# Substitutions in an antibody Fv against a Vibrio TonB C-terminal domain-containing protein

Target sequence: MRLFHLTLAWLLLGVSLNAIAQSKVVNEVESEAPSQISIWAQHVHDAIQNNLVLEDDFKGQQVRYQVSIDILGNVTKTKILSNTGNAQLEKNVKVAILLAAPFDLSFIGEDEFVQIQTFNITIAPE

Starting Fv: VH: QVQLVQSGAEVKKPGASVKVSCKASGYTFTDYIMHWVRQAPGQGLEWMGYIIPFNGETKYHQNFKDRVTMTRDTSISTAYMELSRLRSDDTAVYYCAREKLSEGRIRPIDYWGQGTTVTVSS VL: DIVMSQSPSSLSASVGDRVTITCKSSQSIYSSDFDIDLLAWYQQKPGKSPKLLIYWADVRESGVPDRFSGSGSGTDFTLTISSLQPEDFATYYCQQSKSGITFGQGTKLEIK

The target was a TonB C-terminal domain-containing protein from Vibrio. All complexes were modelled, and the binding outcomes were predicted from them rather than measured. Residues are numbered sequentially along each chain, not by an antibody scheme.

The site included a target helix carrying hydrophobic Val95, Leu98 and Leu99 beside Lys91 and Lys94, a strand from Thr76 to Thr78, and loop residues such as Asp70, Asn74 and Val75. In the starting model, CDR-L1 spanned strand and helix, CDR-L2 lay against the helix, and CDR-H3 reached both the leucines and the region around Asn74.

## VH E103N/VL V59L

The VH E103N/VL V59L substitutions spared predicted affinity for the target. In CDR-H3, Glu103 had rested against target Asn74 and Thr76, close to the like charge of Asp70. Asparagine removed that charge, stayed against Asn74 and hydrogen-bonded to the Val75 backbone. In CDR-L2, Leu59 touched target Val95 as valine had, but neighbouring VL Asp58 lost its backbone hydrogen bond to target Lys91. Gains and losses may have cancelled, and the starting Fv remained the working design.

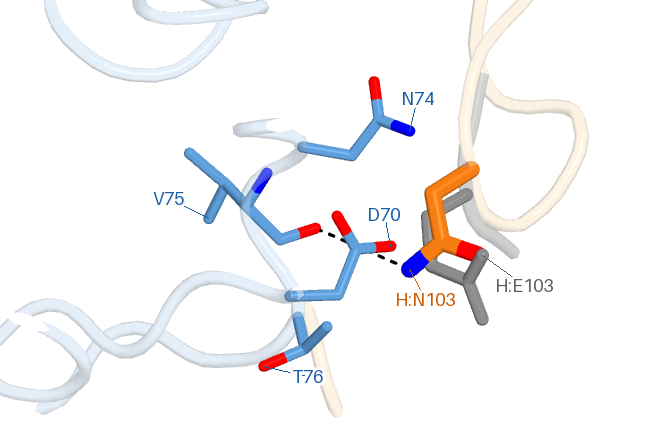
VH E103N is shown with the old side chain in gray, the new one in orange, and target Asp70, Asn74, Val75 and Thr76 in blue. Each close-up shows one of several predicted models, with close polar atoms joined by dashes; the text counts only contacts that most of the models share.

## VL I36H

The modelled interaction of the VL I36H variant lost much of its strength against the working design. Ile36 in CDR-L1 had packed against target Lys94 and Leu98, whereas the histidine variant could not be placed with confidence. A polar ring was probably a poor match for a surface made of leucine and the hydrocarbon stem of lysine. Isoleucine stayed.

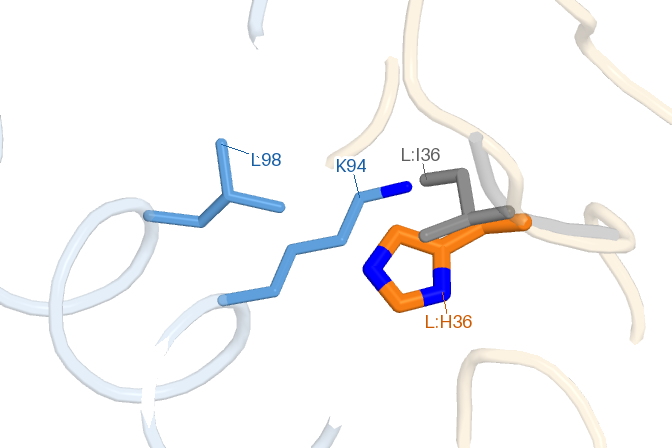
VL I36H is shown with target Lys94 and Leu98.

## VH I106T

With VH I106T, the binder was predicted to underperform the working design by a wide margin. Ile106 in CDR-H3 had leaned on target Leu98. Threonine is similarly branched but smaller and polar, so it may have covered the leucine less well, although no reliable pose emerged to show this. The substitution was dropped.

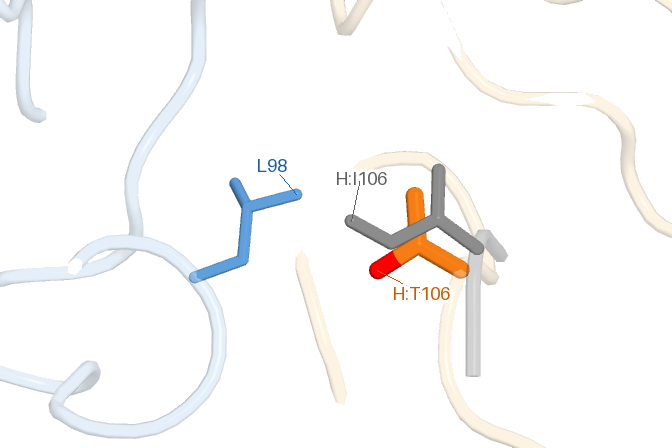
VH I106T is shown with target Leu98.

## VL D33S/D58Y

The outcome of VL D33S/D58Y was no real change in predicted binding. Asp33 in CDR-L1 had shared a backbone-to-backbone hydrogen bond with target Thr78, while serine made no lasting contact. In CDR-L2, Tyr58 gave up the aspartate's salt bridge and backbone hydrogen bond to target Lys91, but packed against both Lys91 and Val95. VH Glu103 also slipped off target Thr76. The ring's packing may have offset the lost polar contacts. Neither substitution was carried forward.

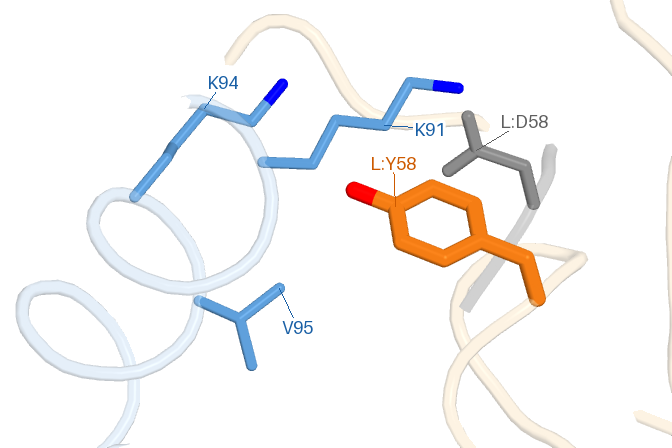
VL D58Y is shown with target Lys91, Lys94 and Val95.

## VH I106F/VL Y55W

What VH I106F/VL Y55W did, basically, was reduce predicted binding. VH Ile106 had contacted target Leu98, and the VL framework residue Tyr55 had only grazed target Leu99. Both replacements were bulkier and might have crowded the helix, but the pose was uncertain and neither could be blamed alone. The working design was unchanged.

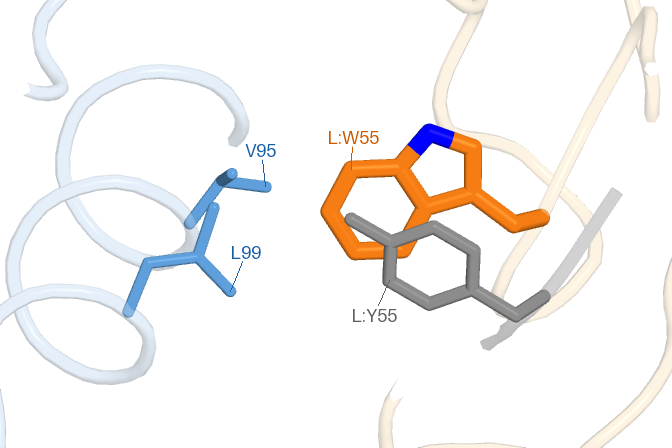
VL Y55W is shown with target Val95 and Leu99.

## VH S102A

For VH S102A, the computed effect was neutral for binding. Neither serine nor alanine at this CDR-H3 position touched the target consistently, so the hydroxyl group probably contributed little. Serine was retained.

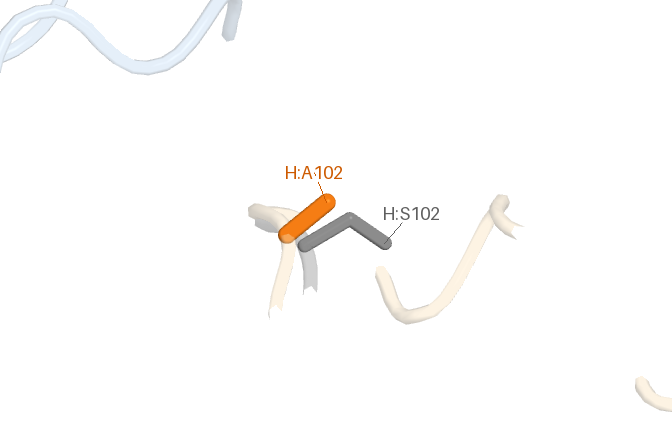
VH S102A is shown, with no target residue near enough to draw.

## VH R107M/VL W56V

The VH R107M/VL W56V substitutions left predicted affinity about where it was. Arg107 in CDR-H3 had hydrogen-bonded to the backbone of target Leu98 and Leu99 and packed against Leu99. Methionine kept only the packing. Trp56 in CDR-L2 had covered target Val95, Leu98 and Leu99, whereas valine lay against Lys91 and Val95 and made a backbone hydrogen bond to Lys91.

The Fv also shifted. VL Phe34 and Asp58 gained backbone hydrogen bonds to target Lys94 and Gln88, respectively, and VL Val59 met target Asn92. VH Glu103 moved away from target Asp70 and Thr76, and VL Phe34 left target Val75. This rearrangement may have compensated for the losses, so the tie did not show that the original side chains were idle. Both were kept.

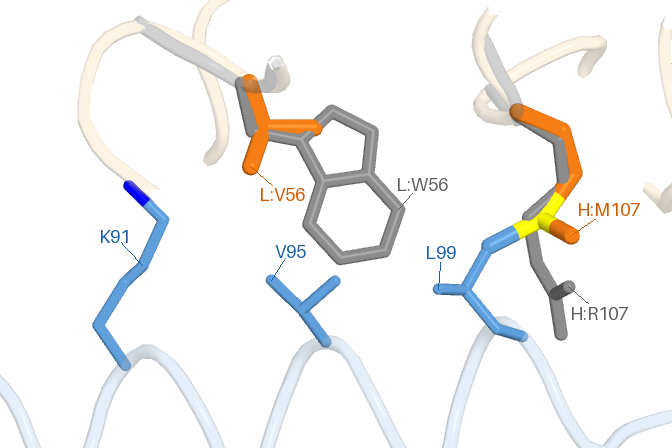
VL W56V and VH R107M are shown with target Lys91, Val95 and Leu99, with the old binder laid onto the new pose.

## VL F34L

The modelled interaction of the VL F34L variant gained greatly in strength over the working design. Phe34 in CDR-L1 had touched target Val75, Thr76 and Leu98. Leucine packed along Val75, Thr76 and Lys77 and added a backbone hydrogen bond to Thr78. The smaller, more flexible side chain plausibly let the loop settle against the strand. The gain came even though VH Glu103 lost contact with target Thr76 and VH Ile106 with target Leu98. This variant became the working design.

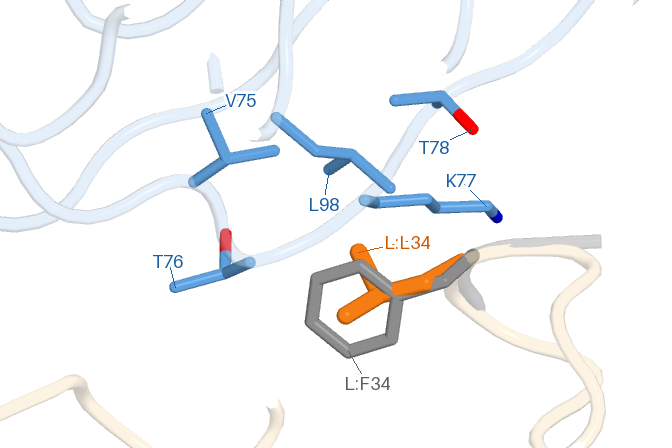
VL F34L is shown with target Val75, Thr76, Lys77, Thr78 and Leu98.

## VL D35R

With VL D35R, the binder was predicted to underperform the working design. Asp35 in CDR-L1 had made a salt bridge and a backbone hydrogen bond to target Lys94. Arginine preserved only the backbone bond, and VL Leu34 lost its contact with target Lys77. Replacing an attractive charge with a like one beside the lysine was the likely cost, and aspartate stayed.

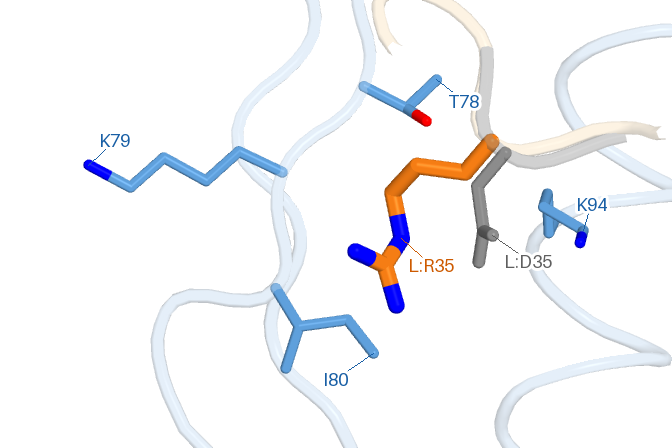
VL D35R is shown with target Thr78, Lys79, Ile80 and Lys94.

## VL Y55Q/W56P

The outcome of VL Y55Q/W56P was a large loss of predicted binding. In the working design, VL Tyr55 rested on target Leu99, and VL Trp56 covered Val95, Leu98 and Leu99. The variant gave no trustworthy pose. Removing both aromatic rings probably uncovered this hydrophobic patch, and proline may also have distorted CDR-L2. The pair was discarded.

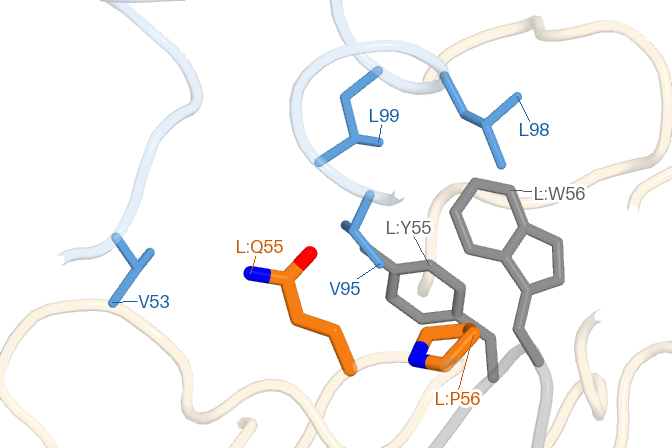
VL Y55Q/W56P is shown with target Val53, Val95, Leu98 and Leu99.

## VH R105G/VL D37N

What VH R105G/VL D37N did was boost predicted binding. Neither position 105 in CDR-H3 nor position 37 in CDR-L1 held a persistent target contact before or after, so contacts did not explain the gain. Altered loop shape was one possibility, but the two effects could not be separated. Both substitutions joined VL F34L in the working design.

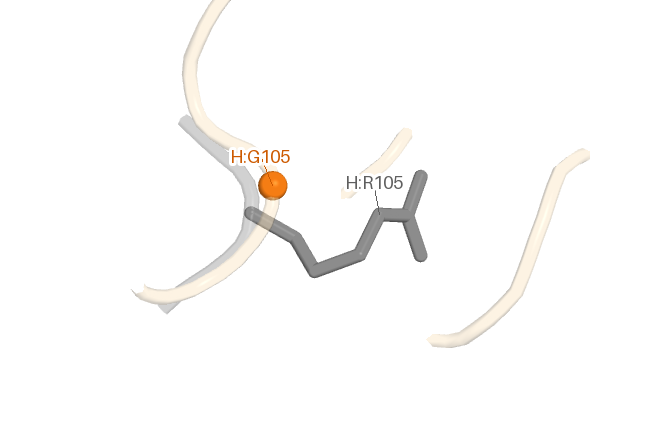
VH R105G is shown, with no target residue close enough to appear.

## VL D33R/W56F

For VL D33R/W56F, the computed effect was strongly unfavorable for binding. The VL Asp33 backbone had bonded to that of target Thr78, and VL Trp56 had spanned the helix's hydrophobic face. The variant's placement was too uncertain to assign new contacts. Arginine brought positive charge toward a lysine-rich site, and phenylalanine offered less surface than tryptophan. Size alone was a doubtful explanation, however, because the still smaller valine had been tolerated alongside VH R107M. Neither substitution was kept.

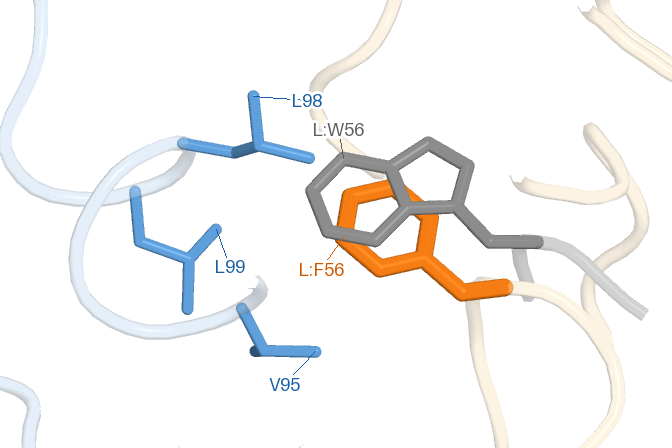
VL W56F is shown with target Val95, Leu98 and Leu99.

## VL S31N

The VL S31N substitution boosted predicted affinity for the target. Neither residue at this CDR-L1 position engaged the target steadily, but nearby VL Leu34 gained packing against target Leu98. Asparagine may therefore have acted indirectly, by adjusting the loop. It entered the working design.

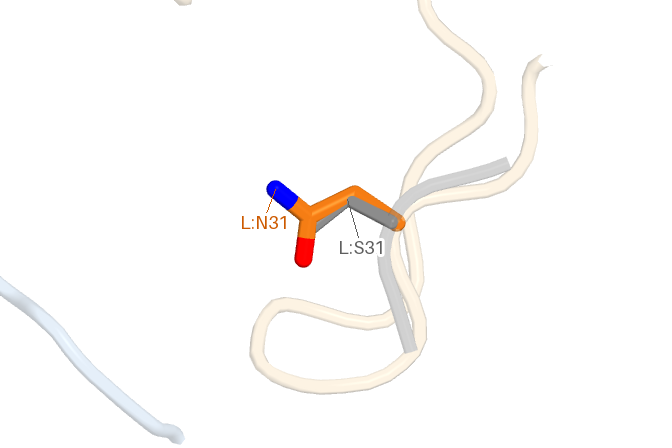
VL S31N is shown, with no target residue near enough to draw.

## VH E103D

The modelled interaction of the VH E103D variant kept the strength of the working design. Like glutamate, aspartate touched target Asn74 and held a negative charge near Asp70. Shortening the side chain apparently changed little, and glutamate remained.

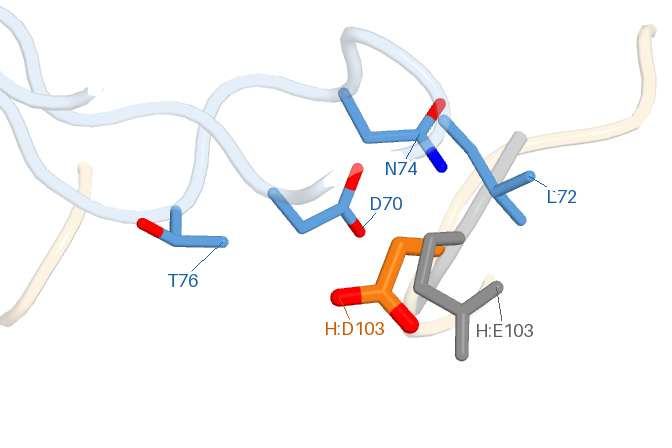
VH E103D is shown with target Asp70, Leu72, Asn74 and Thr76.

## The final design

The best design overall carried VH R105G and VL S31N/F34L/D37N. It was predicted to bind far better than the starting Fv, and its interface was modelled with confidence.

Final Fv: VH: QVQLVQSGAEVKKPGASVKVSCKASGYTFTDYIMHWVRQAPGQGLEWMGYIIPFNGETKYHQNFKDRVTMTRDTSISTAYMELSRLRSDDTAVYYCAREKLSEGGIRPIDYWGQGTTVTVSS VL: DIVMSQSPSSLSASVGDRVTITCKSSQSIYNSDLDINLLAWYQQKPGKSPKLLIYWADVRESGVPDRFSGSGSGTDFTLTISSLQPEDFATYYCQQSKSGITFGQGTKLEIK

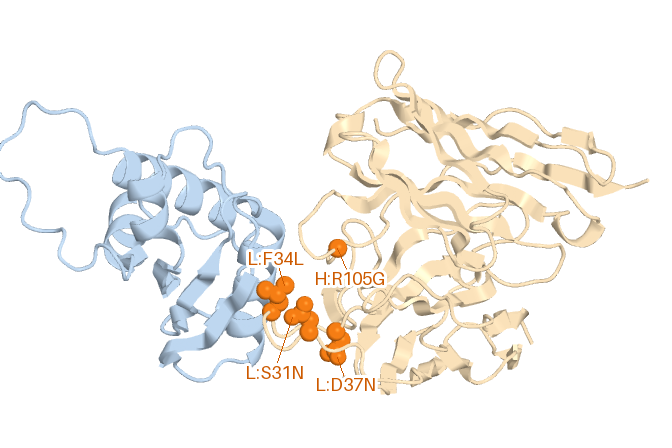
The whole final complex is shown with the target in pale blue, the binder in pale orange, and side chains that differ from the start as orange spheres.

## What this target wanted from a binder

The predictions favored a CDR-L1 that bridged the target's strand and helix. That meant leucine rather than phenylalanine at VL 34, hydrophobic VL Ile36 against target Lys94 and Leu98, and acidic VL Asp35 paired with Lys94. Away from direct contact, they favored VL Asn31 and, as a pair, VH Gly105 with VL Asn37.

Along the helix, the best model placed aromatic VL Trp56 and aliphatic VL Val59 on the hydrophobic patch, while VH Arg107 bonded to the backbone of target Leu98, Leu99 and Ala101. Replacing Trp56 was tolerated only in the variant that also changed Arg107 and shifted the pose. The bonds from VL Asp33 to target Thr78 and from VL Asp58 to target Lys91 appeared more negotiable, and no variant at VH 103 brought a predicted gain.

The predictions argued against histidine at VL 36, a positive charge at VL 35 and, at least in the starting Fv, threonine at VH 106. They also disfavored enlarging VH 106 and VL 55 together, stripping the aromatic rings from both VL 55 and 56, and combining VL Arg33 with Phe56.